Engineer: The surface our binder covers is a strand and a neighbouring helix of KdsC, the 3-deoxy-D-manno-octulosonate 8-phosphate phosphatase from Negativicutes.

The target sequence is: MEYEARAKQIALLILDVDGVLTNGQLVFGSEGEAMKVFHTQDGLGITAAHKAGLKTAIITGRETEMVRRRVLELKIGDVYQGAMDKVQAFQELLSRHSLLPEQVAYVGDDLNDLAVMSQAGLACAVANAVPDVKQRAHFVTSHEGGRGAVREVIELILKSQGKWEAVVEAYLLPGKQDAQQ

The starting minibinder, 94 residues long, is: LPANAELERLDEDVLAVWYPDDDGYLIAEIYRRRGDDDPPSEDDLNGEYKLLARLSFPDDDDMTVESMERIEDGDGSFVKIIFTDGTVVLARLN

Computed backbone of the complex, before any changes:
Amino acid sequence: MEYEARAKQIALLILDVDGVLTNGQLVFGSEGEAMKVFHTQDGLGITAAHKAGLKTAIITGRETEMVRRRVLELKIGDVYQGAMDKVQAFQELLSRHSLLPEQVAYVGDDLNDLAVMSQAGLACAVANAVPDVKQRAHFVTSHEGGRGAVREVIELILKSQGKWEAVVEAYLLPGKQDAQQ
Amino acid sequence: LPANAELERLDEDVLAVWYPDDDGYLIAEIYRRRGDDDPPSEDDLNGEYKLLARLSFPDDDDMTVESMERIEDGDGSFVKIIFTDGTVVLARLN
Repeated sequence: MEYEARAKQIALLILDVDGVLTNGQLVFGSEGEAMKVFHTQDGLGITAAHKAGLKTAIITGRETEMVRRRVLELKIGDVYQGAMDKVQAFQELLSRHSLLPEQVAYVGDDLNDLAVMSQAGLACAVANAVPDVKQRAHFVTSHEGGRGAVREVIELILKSQGKWEAVVEAYLLPGKQDAQQ
Repeated sequence: LPANAELERLDEDVLAVWYPDDDGYLIAEIYRRRGDDDPPSEDDLNGEYKLLARLSFPDDDDMTVESMERIEDGDGSFVKIIFTDGTVVLARLN
């Protein structure tokens, strides 16, 4: 498949948050957004990606303490919150990592992701993405955002690179494993 | 609270409560002990605990609390709840 060939070149996976790591629901309290709802399979997927040498980053238009906390616990290397211009954040990541666009995957769900997706080497849409985003993606997940979609993209990338089996074998070994979820 | 509510103390000042509602949803509520400066609210638990957050999920047989923890870092306090279906709730306390 065309997206498998694209996945072989990926060194950095960039994620939106709302609608991608979450299902897109926003939960507010009296002092702003109070919580976010993630998924353990996505969390362990990100941990496994790092184990295999795949770097991760976040670009999101919102700014919350929950994203900062999640980034810290999963050890996501780069975070752009409050990104009014997602393309600018994308270009800064390319420069920071000395990467070509062909080496970057992006996962999005809505119209404000389209500009980055048009430049990424592997553009992914989650199952719950709007039709115009899915239509322009190289790969559309079967799982929804916040329900394993990011895990599915990570597995695609690592399997296409021949790295997934080594991750699985590491978790078969007795002893301590990094299982941060 | 409904009579079938489950309650867990996450630390000295933080309670988690969960129960099914009449519409087939699982409700999770996080409470923090009221400080001297907190105004009274009808959402308080026994006038002692302030409701910080309320979340609803579709109720299904695999959706029970697997773990809870309070997390402190340099900028704030959080509660992390993992459910048996893999759902992860991350809520700020302040």

Analyst: All structures and outcomes here are computed rather than measured. The binder's last strand, Gly86 to Arg92, pairs backbone to backbone with the target from Ala34 to Thr40. Binder Ile71, Asp73, Phe78 and Lys80 face the target helix carrying Glu65, Arg68, Arg69 and Glu73. Each variant modifies the running best, initially this starting binder.

Engineer: Does A91S with R92A hurt binding?

Analyst: No, predicted binding is essentially unchanged, so the start stays. Binder Ser91 adds a hydrogen bond to target Ala34's backbone. Binder Ala92 keeps its backbone pairing but loses the arginine's other contacts, including a salt bridge to target Glu65.

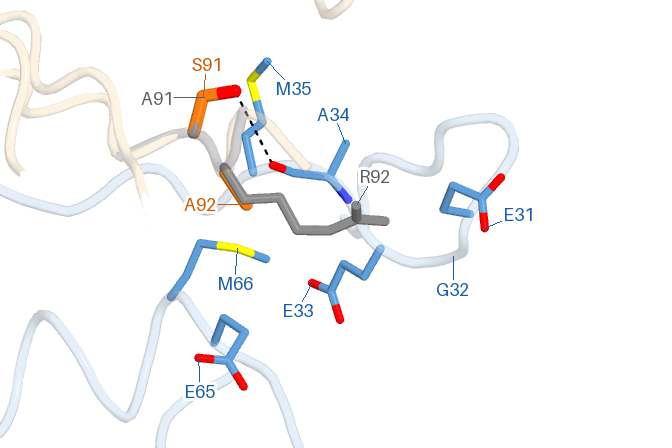
A91S and R92A, with old side chains gray, new ones orange, and target residues including Ala34, Met35 and Glu65 blue. Dashes in these pictures mark polar contacts in a single prediction; the text counts only contacts that most of the models share.

Engineer: True or false: A53F with G76F changes binding very little.

Analyst: False; modelled binding improves, and both carry forward. Binder Phe76 lies against target Glu65, where glycine had no lasting contact, while Phe53, like alanine, only grazes target Met35. Added packing may outweigh binder Asp75's lost salt bridge to target Arg68, but neither replacement can be credited alone.

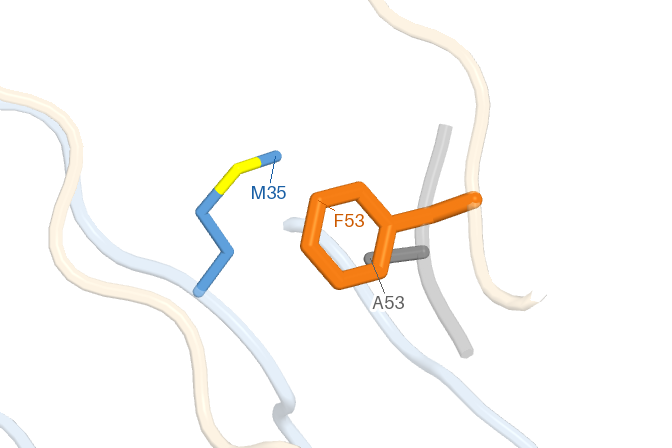
A53F beside target Met35.

Engineer: Does R70Y cost us any binding?

Analyst: No, it gains predicted binding and joins the running best. Neither side chain holds a target contact. Binder Arg92 settles against target Glu65 and binder Phe78 leaves target Met66, which does not clearly explain the gain.

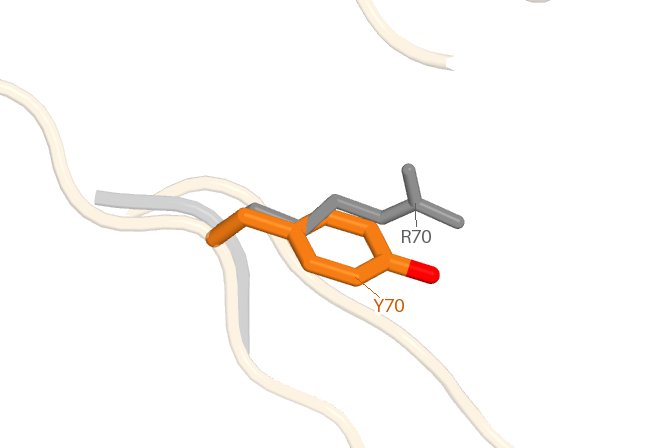
R70Y, with no target residue close enough to draw.

Engineer: Does F78I with L90R hurt binding?

Analyst: Yes, it hurts computed binding and is dropped. Binder Ile78 loses the ring's contact with target Glu65. Binder Arg90 forms a salt bridge to target Glu73, but brings positive charge beside target Arg69 and the nonpolar Phe38 and Met66. Either change could be responsible.

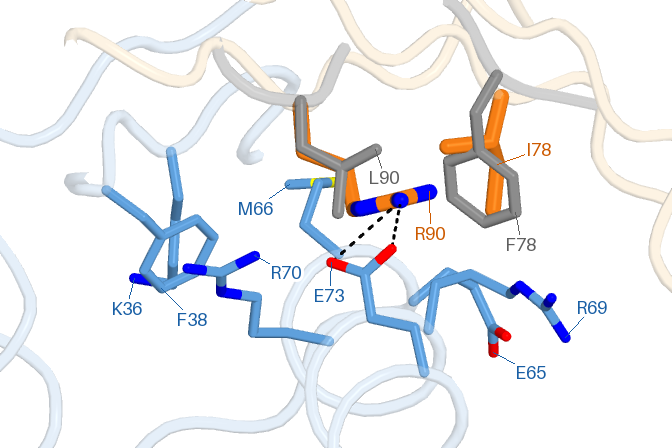
F78I and L90R among target Phe38, Glu65, Met66, Arg69 and Glu73.

Engineer: True or false: K80E with R92L makes little difference.

Analyst: True in the prediction, so the running best stands. Binder Glu80 faces target Glu73 with like charge where lysine made a salt bridge, though lysine also sat near the target's positive Arg70. Binder Leu92 trades hydrogen bonds to the backbone of target Glu31 and Glu33 for packing against Ala34 and Met66.

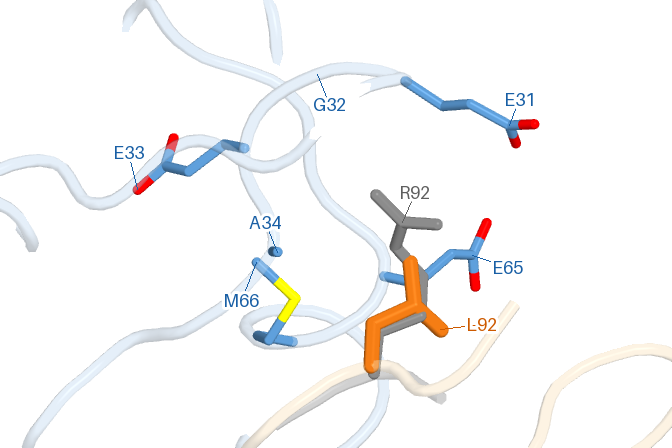
R92L near target Glu31, Glu33, Ala34 and Met66.

Engineer: Does D38E with R92L cost us anything?

Analyst: No cost; expected binding holds, though neither is kept. Binder loop position 38 stays clear of the target, and Leu92 again meets target Ala34 and Met66.

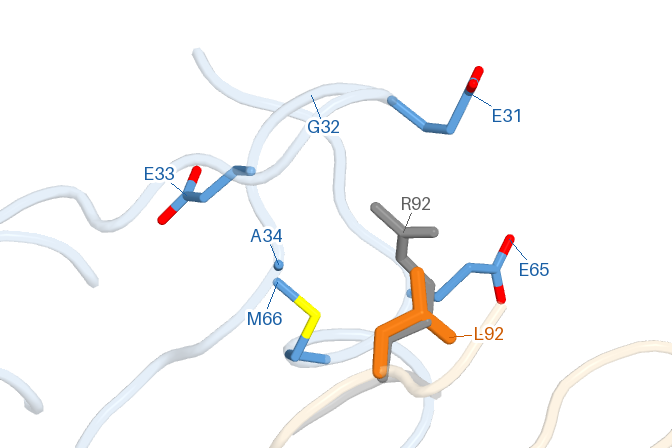
R92L beside target Ala34 and Met66.

Engineer: Does V89F hurt binding?

Analyst: Yes, modelled binding suffers, so valine stays. Both side chains rest on target Met35 and Val37, but binder Lys80 loses its packing against target Glu73. The ring may be too bulky for the paired strands to sit comfortably.

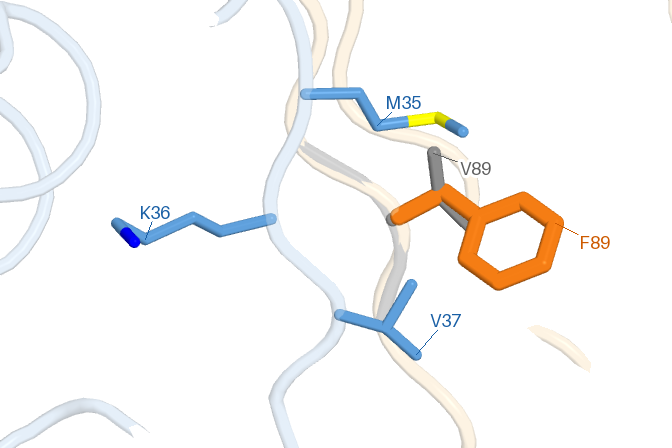
V89F opposite target Met35, Lys36 and Val37.

Engineer: True or false: L7I with R92L changes binding very little.

Analyst: True as computed, and neither carries forward. Binder position 7 has no stable target contact either way. Binder Leu92 preserves the backbone pairing and touches target Glu65 and Met66.

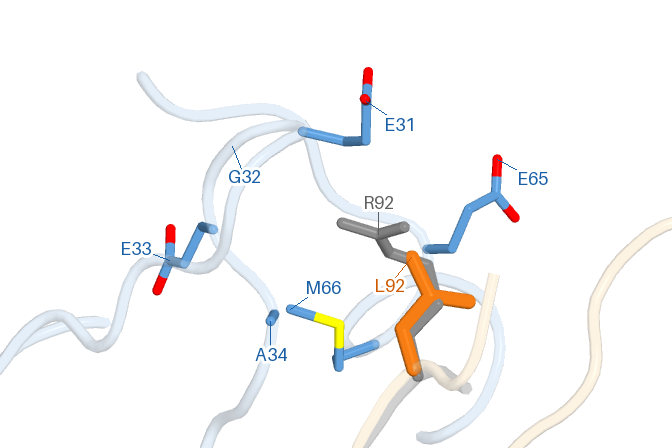
R92L with target Ala34, Glu65 and Met66.

Engineer: Is there a cost to E66L with R92L?

Analyst: None; predicted binding holds, and the running best is unchanged. Binder position 66 loses its charge without engaging the target, while Leu92 again lies against target Glu65 and Met66.

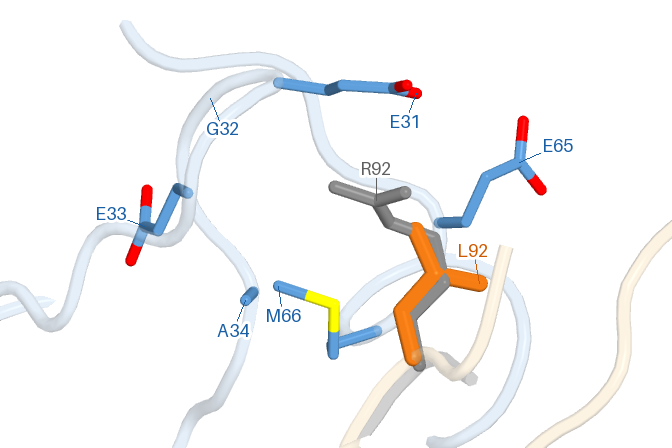
R92L near target Glu65 and Met66.

Engineer: Does A16L with T87S hurt binding?

Analyst: No, it helps in the model, and both are kept. Binder position 16 is off the interface, and Ser87 retains threonine's hydrogen bond to target Arg147. Binder Phe53 and Arg92 gain packing against target Met35 and Ala34 respectively, suggesting a shift in seating that either replacement might cause.

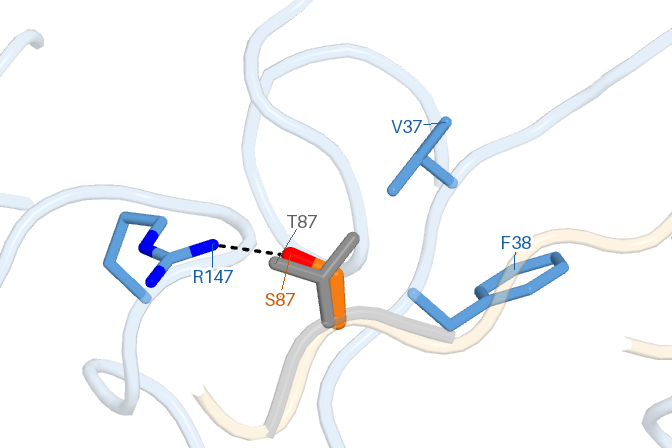
T87S near target Val37, Phe38 and Arg147.

Engineer: True or false: against this running best, S87V changes little.

Analyst: True; predicted binding is similar, and serine stays. Binder Val87 loses the hydrogen bond to target Arg147 and only brushes its surroundings, so that bond appears dispensable.

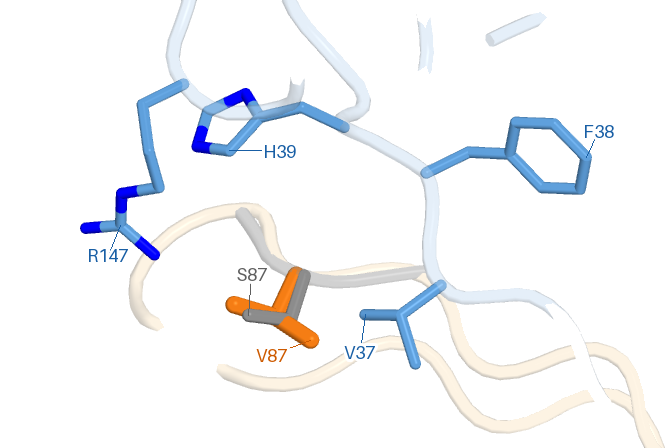
S87V beside target Val37, Phe38, His39 and Arg147.

Engineer: Does R92L alone cost us binding?

Analyst: No cost is predicted, though arginine stays. Leucine gives up the hydrogen bonds to target Glu31 and Glu33 and adds contact with Met66. Backbone pairing with target Ala34 persists, which may explain this position's tolerance.

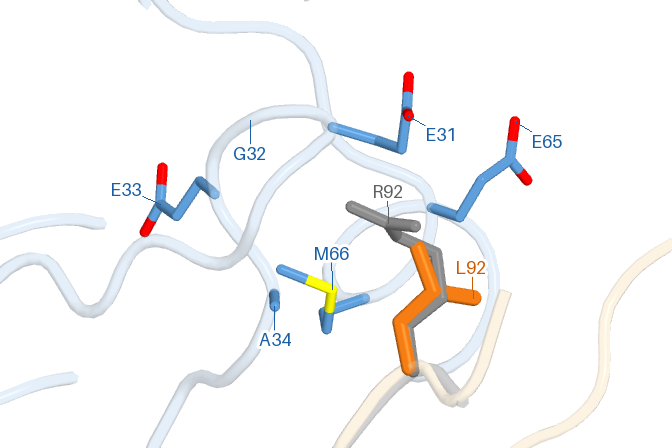
R92L among target Glu31, Glu33, Ala34 and Met66.

Engineer: Does F53L hurt binding?

Analyst: Yes, computed binding weakens, so phenylalanine remains. Its ring now covers target Ala34 and Met35, whereas leucine holds neither, probably for lack of reach.

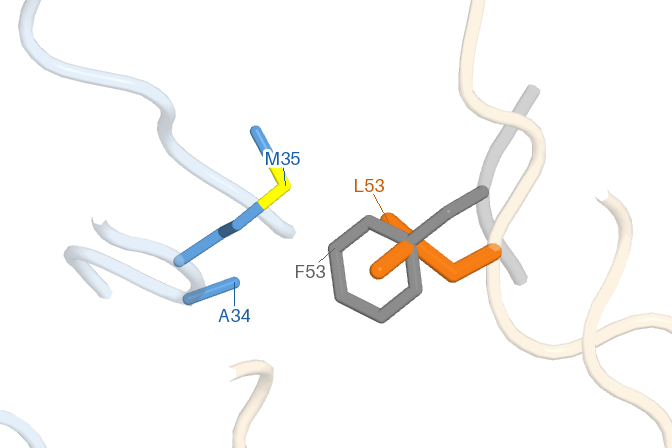
F53L beside target Ala34 and Met35.

Engineer: True or false: M68A with I82V leaves binding much the same.

Analyst: True in the model, and neither is adopted. Binder position 68 makes no lasting target contact. The shorter binder Val82 only skims target Thr40, and binder Phe53 slips off target Met35, both apparently tolerable losses.

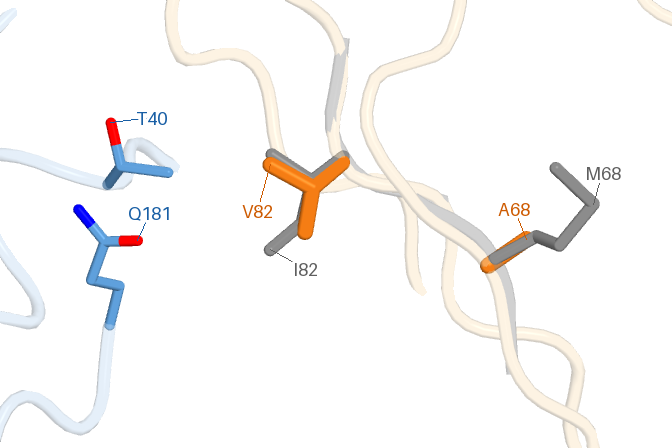
M68A and I82V, with target Thr40 and Gln181.

Engineer: Does D85Q with V89I cost us anything?

Analyst: Yes, some predicted binding is lost, and both are dropped. Binder Ile89 keeps valine's contacts, but Gln85 loses aspartate's salt bridge to target Arg147 and backbone hydrogen bond to His39. Binder Ser87 also releases Arg147. That implicates the lost charge without isolating it.

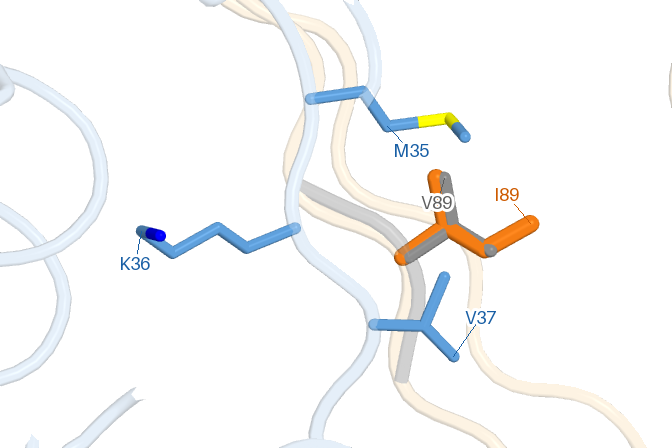
V89I opposite target Met35, Lys36 and Val37.

Engineer: Does F78E with A91G hurt binding?

Analyst: Yes, modelled binding falls, so the running best stands. Binder Glu78 forms a salt bridge with target Arg69 but sits near the negative Glu65. Binder Gly91 loses alanine's contact with target Met35, and binder Asp73 loses its salt bridges. Charge repulsion and a looser strand could both contribute.

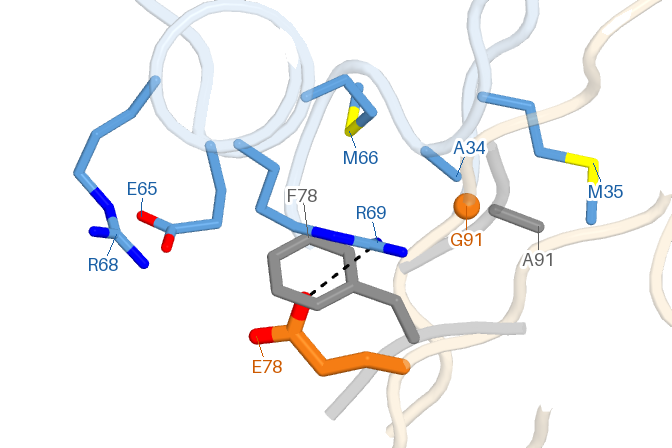
F78E and A91G near target Met35, Glu65, Arg68 and Arg69.

Engineer: True or false: I82H with V88S changes binding very little.

Analyst: False; predicted binding deteriorates sharply, and neither is kept. Binder His82 still meets target Thr40. Binder Ser88 keeps its pairing and contact with target Phe38 but loses valine's packing against His39 and Thr40. Polar groups may suit this patch poorly, though the replacements' effects cannot be separated.

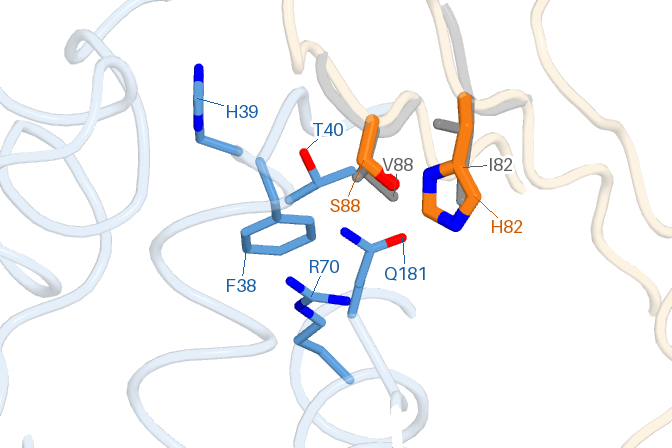
I82H and V88S beside target Phe38, His39 and Thr40.

Engineer: Does F76N with V88N cost us binding?

Analyst: Yes, expected binding drops, and both are set aside. Binder Asn76 gains a hydrogen bond to target Glu65. Binder Asn88 bonds to target Gln181's backbone but leaves Thr40. The new bonds seem not to repay the lost nonpolar surface.

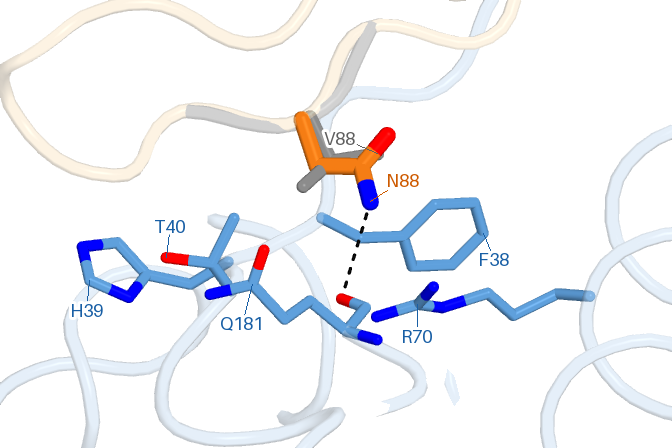
V88N near target Phe38, His39, Thr40 and Gln181.

Engineer: Which design is best overall?

Analyst: The one carrying A16L, A53F, R70Y, G76F and T87S. It is predicted to bind far better than the start, with a confidently modelled interface.

Its sequence is: LPANAELERLDEDVLLVWYPDDDGYLIAEIYRRRGDDDPPSEDDLNGEYKLLFRLSFPDDDDMTVESMEYIEDGDFSFVKIIFTDGSVVLARLN

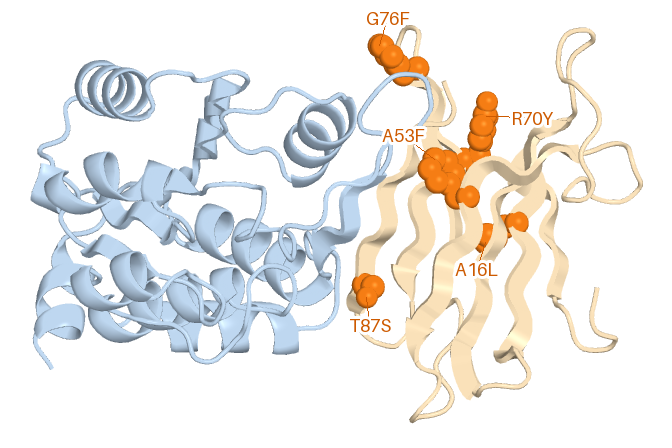
The whole final complex, with the target pale blue, the binder pale orange, and side chains that differ from the start as orange spheres.

Engineer: What does this target want from a binder?

Analyst: The predictions favor a strand paired along target Ala34 to Thr40, carrying modest nonpolar side chains: binder Val88, Val89, Leu90 and Ala91. Around it they favor aromatic rings, with binder Phe53 over target Ala34 and Met35, and binder Phe76 and Phe78 against the helix. Acidic binder residues meet the target's arginines, Asp73 at Arg68 and Arg69, and Asp85 at Arg147. Binder Tyr70 helps for unclear reasons, while positions 87 and 92 tolerate change.

They disfavor a ring at binder position 89 and leucine at 53. On the less certain evidence of paired replacements, they also disfavor polar residues at 88, charge at 78 or 90, glycine at 91, and losing the acid at 85.